A glutamate projects from a helix of CheX, a chemotaxis protein from Oscillospiraceae, and a loop of an 86-residue minibinder starts out resting against it. Beside that loop, the binder's first two helices lie across a mixture of hydrophobic and polar target side chains.

The target sequence is: MNTALPKDQLQEVLDRITREVTRESVGIQLAQGESSPGEDLCTVHIGFSQGFHSTLSLRADTAMLTRLTQSFIQEENVIPQDVEDVAKEYFNVLCGQISSALFQATKIASRFTVPAFQQGSFSPEDYQEQFVLSYADENNGSAQLVHFVPVTGEQPETGDTTQTNEEKRR

The binder starts as: RRRRRRRRIFLFFFAELKFYYRKYFDDVDDDDDDDEEVIFLALQLFNILRNSRYYKVFKEYFPDVVEELEKANDESLAKVLFRFFR

The two are predicted to dock like this:
Amino acid sequence: MNTALPKDQLQEVLDRITREVTRESVGIQLAQGESSPGEDLCTVHIGFSQGFHSTLSLRADTAMLTRLTQSFIQEENVIPQDVEDVAKEYFNVLCGQISSALFQATKIASRFTVPAFQQGSFSPEDYQEQFVLSYADENNGSAQLVHFVPVTGEQPETGDTTQTNEEKRR
Amino acid sequence: RRRRRRRRIFLFFFAELKFYYRKYFDDVDDDDDDDEEVIFLALQLFNILRNSRYYKVFKEYFPDVVEELEKANDESLAKVLFRFFR
């Protein structure tokens, strides 16, 4: 029986894969920081299930995603649809590699959904807590990878202390 | 101009699929296609592909491969990917 990764190890995996994929995919060196995106930001998010339960979200300055898009398609003149298209594909690849790294670490499979994109910030309607990794690129653009822990998160399998747990009633 | 941009996004997406393949499968023997880790990594590569809005473009270029991928079960998926990417 496998257990979930401790939070520190989860954050290490998320950070390592994010920095690796971003460098390999678009040649952008991310540095950890404390800054957050400004008012002109976009968000792309994906739902994870089975083994890793998360709404995983990348929120970033629109200017940073625009530069990422310019690098990805090798074109200076991009339109907002290009930014959305590239952000979705980039995050799709990132989440696939996160899923694979988590499986290699835990031997527990996970699945993830089709990416969703929006102008502005995103939060799911319900979550228990959030964990944030903050990044800056070489042009001082800011991005944050946010793991939203869902309300229905996994309960301990044995000896769970909730007296009203559906299957543990005496 | 829009066609050129969409083609460039598709080409970079395809390069990312190849990057994933090299990262996880370059050192995997063809006979390890039924290994549990290999099966899962293959499922994730296929999930990356299916989640893309350029999956339709991929189907147009590789219809036989897509047919095989969509018909594959967990144990056969890696074999299809090996034939395509190797």

All structures and effects here are computed rather than measured, with each outcome drawn from a comparison of predicted interfaces. Every variant is made from, and compared with, the best design so far, called the template.

## Position 12

What does Phe12→Trp do in the binder's first helix, where the phenylalanine lies against the target's Phe72, Ile73 and Gln74?

Predicted affinity is essentially unchanged, and the template stays. The tryptophan hydrogen-bonds to the backbone of target Ser25 and packs against Ser25, Phe72, Glu89, Tyr90 and Val93. It leaves Ile73 and Gln74, so the new contacts may simply offset the old.

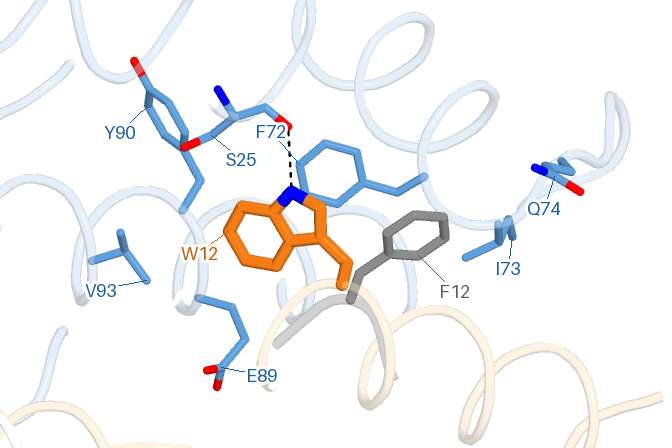
Phe12→Trp, with the old side chain in gray, the new one in orange and target residues, including Ser25, Phe72 and Tyr90, in blue. Dashes in these pictures mark polar contacts in a single prediction; some don't hold up in repeat predictions, and the text doesn't count them.

## Position 9

Binder Ile9 nestles against the target's Ile73 and Val86, so how does its isomer fare in Ile9→Leu?

The replacement is expected to hurt. Leucine touches Phe72 and Ile73 but no longer Val86, and binder Arg8 loses its packing on Ile73. The two side chains branch at different carbons, and isoleucine's shape probably fits this hydrophobic patch better.

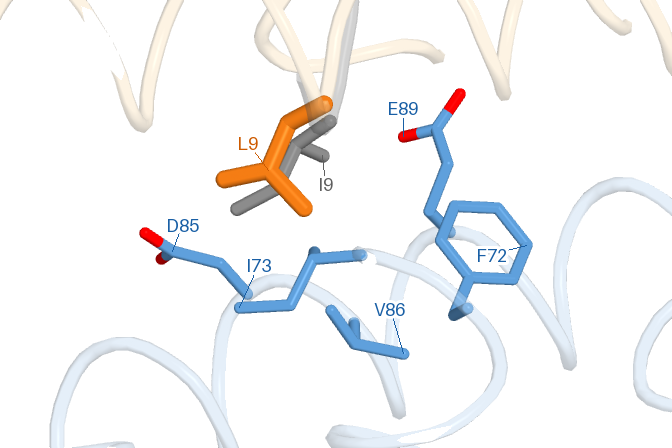
Ile9→Leu beside target Phe72, Ile73 and Val86.

## Position 52

What follows from Ser52→Tyr, at a binder loop residue that hydrogen-bonds to the target's Glu89?

Predicted affinity decreases sharply. The binder cannot be placed reliably on the target, so there are no new contacts to interpret. A plausible inference is that an aromatic ring is too bulky for the space the serine occupies.

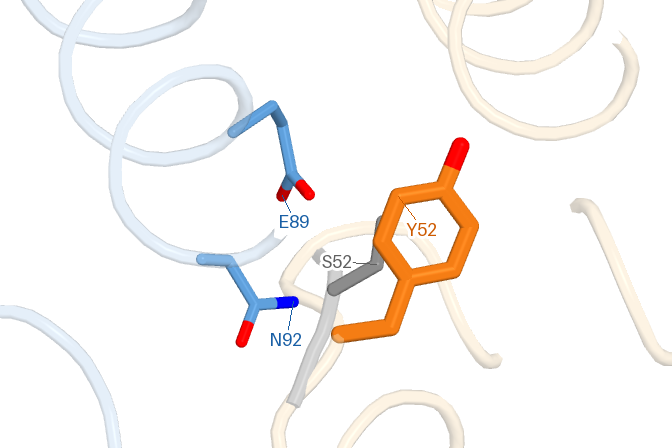
Ser52→Tyr near target Glu89 and Asn92.

## Positions 16 and 37

Binder Glu16 hydrogen-bonds to target Ser25 and packs on Ser25 and Val93. Binder Glu37, in the second helix, lies on Phe103, hydrogen-bonds to Gln104 and forms a salt bridge with Lys107. What is the effect of Glu16→His/Glu37→Gln?

Together they are expected to hurt a great deal. His16 keeps only its packing on Ser25, Gln37 only its packing on Phe103, and binder Arg4 and Arg8 lose contacts too. The missing polar interactions are a likely cause, though the blame cannot be divided between the replacements.

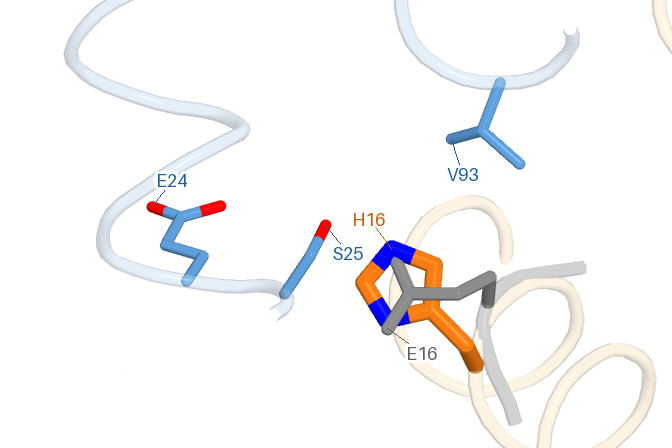
Glu16→His with target Glu24, Ser25 and Val93.

## Position 5

How does Arg5→Trp perform, given that this binder arginine forms a salt bridge with target Asp82 and a hydrogen bond to the backbone of Asn77?

Predicted affinity decreases. Tryptophan spreads over the target's Ile73, Glu75, Asn77 and Asp82 but makes neither polar interaction, and binder Arg4 loses its salt bridge to Glu75. This acidic corner appears to value a positive charge above a broad ring.

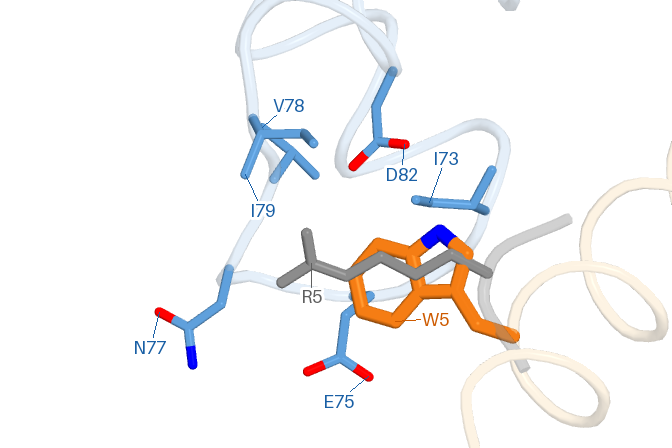
Arg5→Trp among target Ile73, Glu75, Asn77 and Asp82.

## Position 40

In the binder's second helix, Phe40 rests on target Phe103 and Ala109. What comes of enlarging the ring with Phe40→Trp?

The change is expected to hurt. Tryptophan has the same partners, but hydrogen bonds disappear between binder Glu37 and target Gln104 and between binder Asn51 and target Asn92. The extra bulk may nudge the helix out of its preferred position.

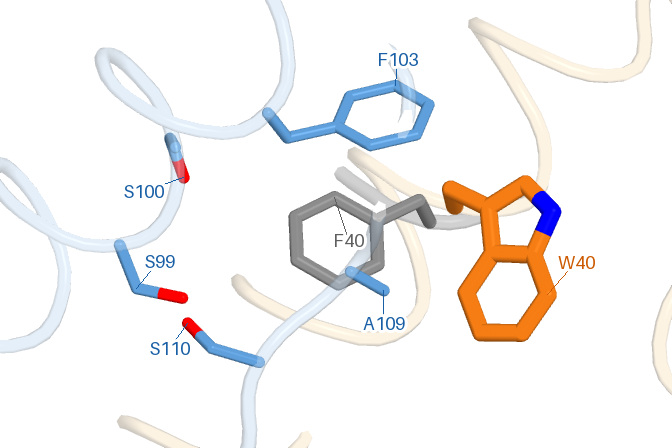
Phe40→Trp facing target Phe103 and Ala109.

## Position 40 again

And what of Phe40→Met, which trades the ring on target Phe103 and Ala109 for a flexible chain?

Here too, predicted affinity decreases. Methionine reaches Phe103 but not Ala109, and binder Asn51 again loses its bond to target Asn92. With both a larger and a slimmer side chain doing worse, the patch seems to suit phenylalanine's size and flat shape.

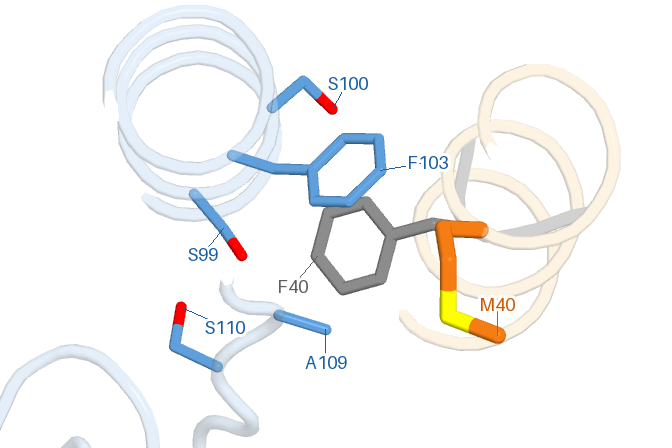
Phe40→Met facing target Phe103 and Ala109.

## Position 44

Binder Gln44 hydrogen-bonds to target Ser99 and the backbone of Ser110. What happens when Gln44→Asn shortens it by one carbon?

Predicted affinity increases, and this variant becomes the template. The amide now bonds to the backbone of Gly96 and to Ser100, both on the facing target helix. A shorter side chain has less flexibility to give up on binding and may let the helices sit together more comfortably.

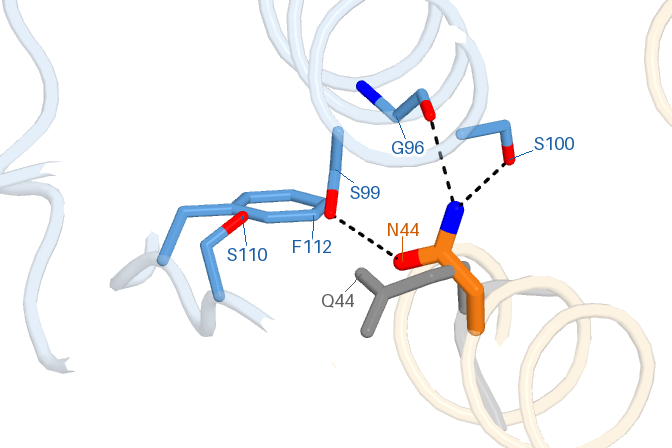
Gln44→Asn with target Gly96, Ser99, Ser100 and Ser110.

## Position 12 again

With Asn44 in place, binder Phe12 contacts target Ser25 and Phe72. How does Phe12→Trp fare on this template?

This time it is expected to help, and it is carried forward. As before, the indole bonds to the Ser25 backbone and packs against Ser25, Phe72, Glu89, Tyr90 and Val93. The difference may lie in what it replaces: phenylalanine here has already left Ile73 and Gln74, so tryptophan adds contacts without giving those up.

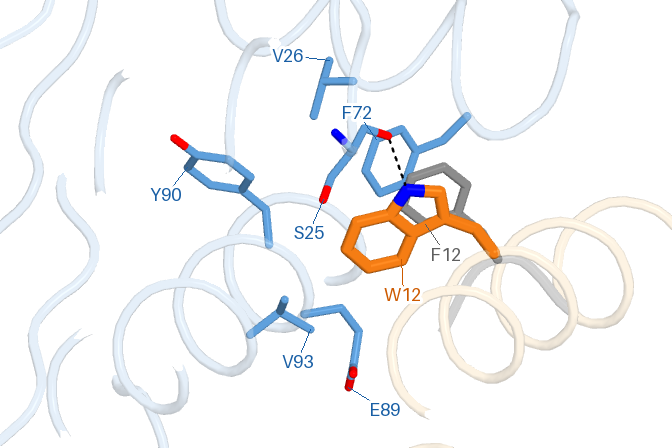
Phe12→Trp amid target Ser25, Phe72, Glu89, Tyr90 and Val93.

## Positions 41 and 52

What does Leu41→Phe/Ser52→Ala do, where the binder's leucine lies on target Ser100 and its serine hydrogen-bonds to Glu89?

The result is a large decrease in predicted affinity. Phe41 covers Ser100 and Gln104, while Ala52 only grazes Glu89 and Asn92. Binder Tyr24, Glu37 and Asn44 lose hydrogen bonds to target Gln97, Gln104 and Ser99, respectively. Those scattered losses may explain the drop, but this variant cannot pin it on either replacement.

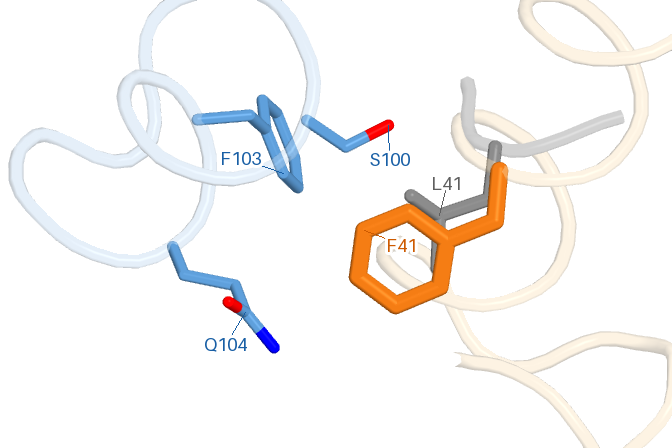
Leu41→Phe next to target Ser100, Phe103 and Gln104.

## Positions 53 and 54

In the binder loop, Arg53 forms a salt bridge with target Asp85 and a backbone hydrogen bond to Glu89, and sits near the like charge of Lys88. Tyr54 leans on Glu89. What is the outcome of Arg53→Val/Tyr54→Ser?

The pair is expected to help and joins the template. Val53 packs against Asp85, Lys88 and Glu89 and keeps the backbone bond, while Ser54 bonds to Glu89 through both backbone and side chain. Less repulsion from Lys88 and better hydrogen bonding to Glu89 probably outweigh the lost salt bridge, though neither replacement is tested alone.

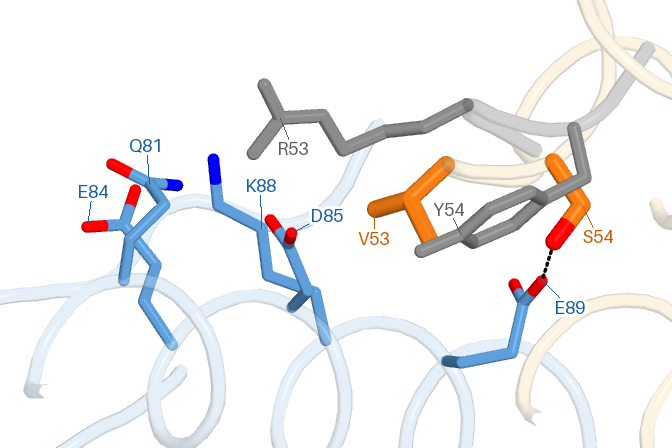
Arg53→Val/Tyr54→Ser around target Asp85, Lys88 and Glu89.

## Positions 52 and 67

Binder Ser52 still bonds to target Glu89, whereas Glu67, in the binder's fourth helix, has no lasting contact with the target. What does Ser52→Ala/Glu67→Asp bring?

Predicted affinity holds about level, and neither replacement is kept. Ala52 merely brushes Glu89 and Asn92, and Asp67 stays out of the interface. With Ser54 now bonding to Glu89, the hydroxyl at position 52 may be dispensable.

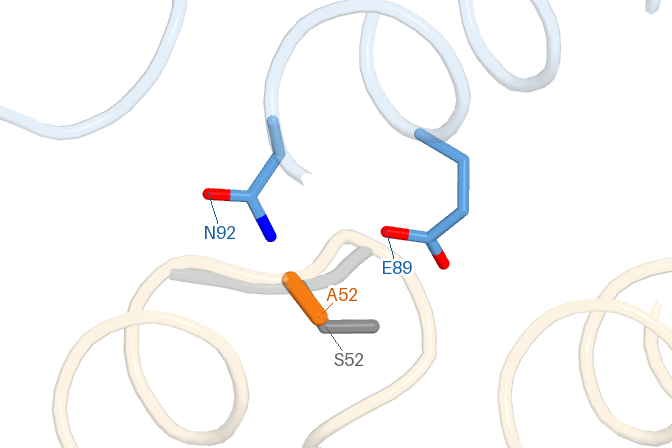
Ser52→Ala near target Glu89 and Asn92.

## Positions 2 and 8

How do the charge reversals Arg2→Glu/Arg8→Glu play out, when binder Arg2 only skims target Ile79, and Arg8 packs on Ile73 and Gln74 and hydrogen-bonds to the latter?

They are expected neither to help nor to hurt, so the template stands. Glu2 has no stable partner, and Glu8 retains only the packing on Ile73. Unlike Arg5, neither arginine forms a salt bridge with the target, which may be why their charges can be reversed.

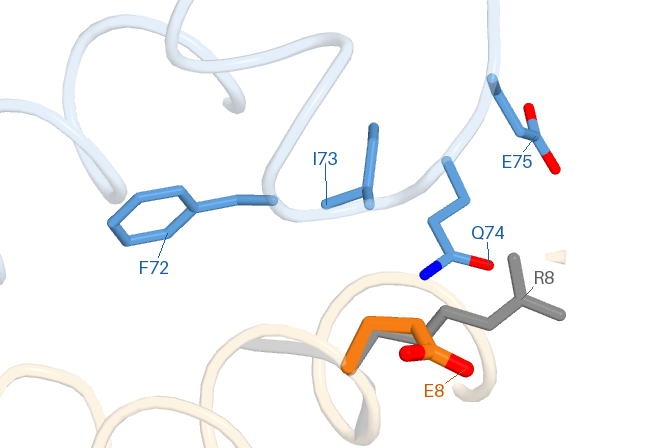
Arg8→Glu alongside target Ile73, Gln74 and Glu75.

## Positions 44 and 54

Binder Asn44 now hydrogen-bonds to target Ser99, Ser100 and the Gly96 backbone, and Ser54 to Glu89. What follows from Asn44→His/Ser54→Lys?

Predicted affinity decreases steeply, and no trustworthy bound arrangement emerges. Histidine may not fit the space between the helices, and lysine may fail to reproduce serine's close bonding to Glu89 despite its complementary charge. Either or both could be responsible.

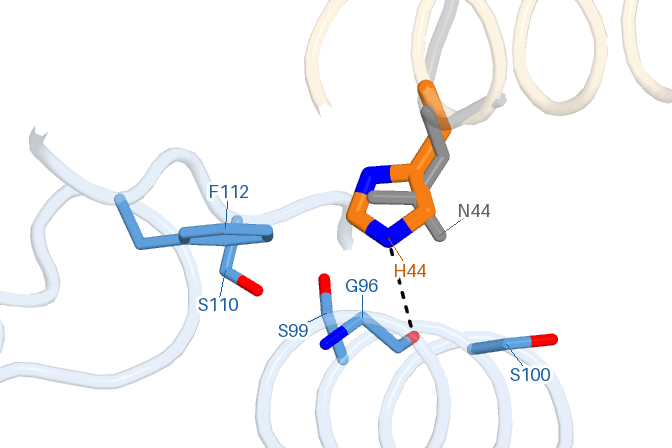
Asn44→His with target Gly96, Ser99 and Ser100.

## Position 52 again

What does Ser52→Ala do by itself, removing the binder hydroxyl that bonds to target Glu89?

There is no appreciable change in predicted affinity, and serine stays. Alanine again makes only glancing contact with Glu89 and Asn92. Set beside the tyrosine variant, this suggests that small size matters more here than the hydrogen bond, at least with the current loop.

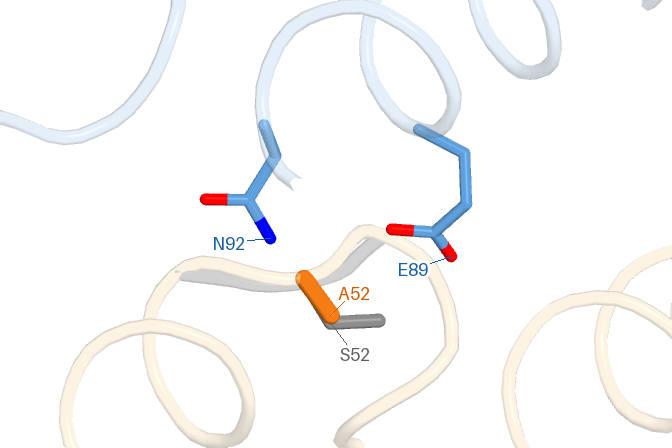
Ser52→Ala beside target Glu89 and Asn92.

## Position 41

Binder Leu41 now makes only light contact with target Ser100. How does Leu41→Phe fare alone?

Predicted affinity stays about the same, and leucine is retained. The ring packs on Ser100, Phe103 and Gln104, added contact that brings no evident gain. Both parts of Leu41→Phe/Ser52→Ala are thus tolerated singly on this template. Their earlier cost may come from the combination or from the older loop, and the contacts do not settle which.

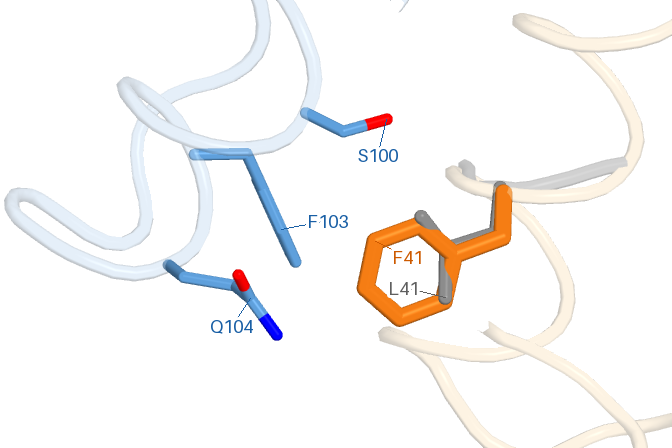
Leu41→Phe against target Ser100, Phe103 and Gln104.

## Position 75

The binder's own Glu75, in its fifth helix, has no persistent contact with the target. What does Glu75→Val do there?

It leaves predicted affinity much as it is and is not carried forward. Valine also stays clear of the target, which probably explains the lack of effect.

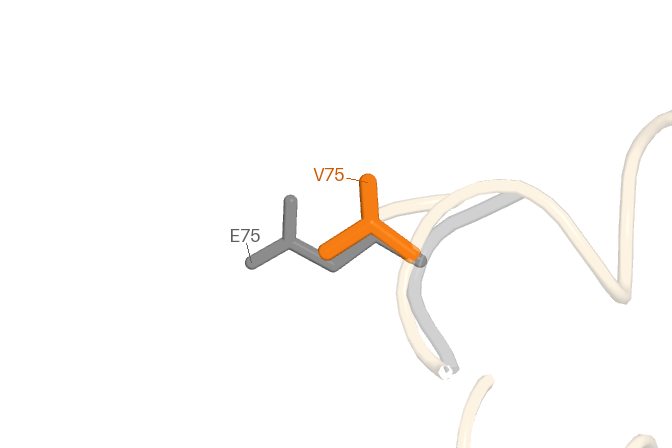
Glu75→Val in the binder, with no target residue near enough to be drawn.

## What CheX asks of a binder

The best design overall carries Phe12→Trp/Gln44→Asn/Arg53→Val/Tyr54→Ser. Its modelled interface is confident, and its predicted affinity is far higher than at the start.

Its sequence is: RRRRRRRRIFLWFFAELKFYYRKYFDDVDDDDDDDEEVIFLALNLFNILRNSVSYKVFKEYFPDVVEELEKANDESLAKVLFRFFR

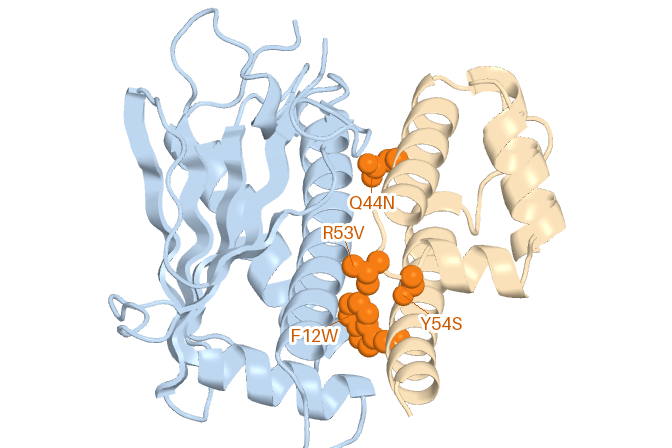
The final complex, with the target in pale blue, the binder in pale orange and side chains that differ from the start as orange spheres.

Along the binder's first helix, the predictions favor arginine at position 5 for the target's acidic Glu75 and Asp82, and isoleucine at 9 for Ile73 and Val86. With Asn44 present, they prefer tryptophan at 12, packed by Phe72, Tyr90 and Val93 and bonded to the Ser25 backbone.

In the second helix, they favor phenylalanine at 40 against target Phe103 and Ala109, and asparagine's short amide at 44 for Gly96, Ser99 and Ser100. Around the target's Glu89, they favor a compact loop: a small residue at 52, with valine at 53 and serine at 54 as a pair.

The predictions argue against tryptophan at binder position 5, leucine at 9, tryptophan or methionine at 40, and tyrosine at 52. They also disfavor the pairs Glu16→His/Glu37→Gln and Asn44→His/Ser54→Lys, as well as Leu41→Phe/Ser52→Ala with the original loop. Positions 2, 8, 67 and 75 tolerate the replacements tried. Overall, this surface is predicted to reward well-fitted side chains and well-placed hydrogen bonds more than added bulk alone.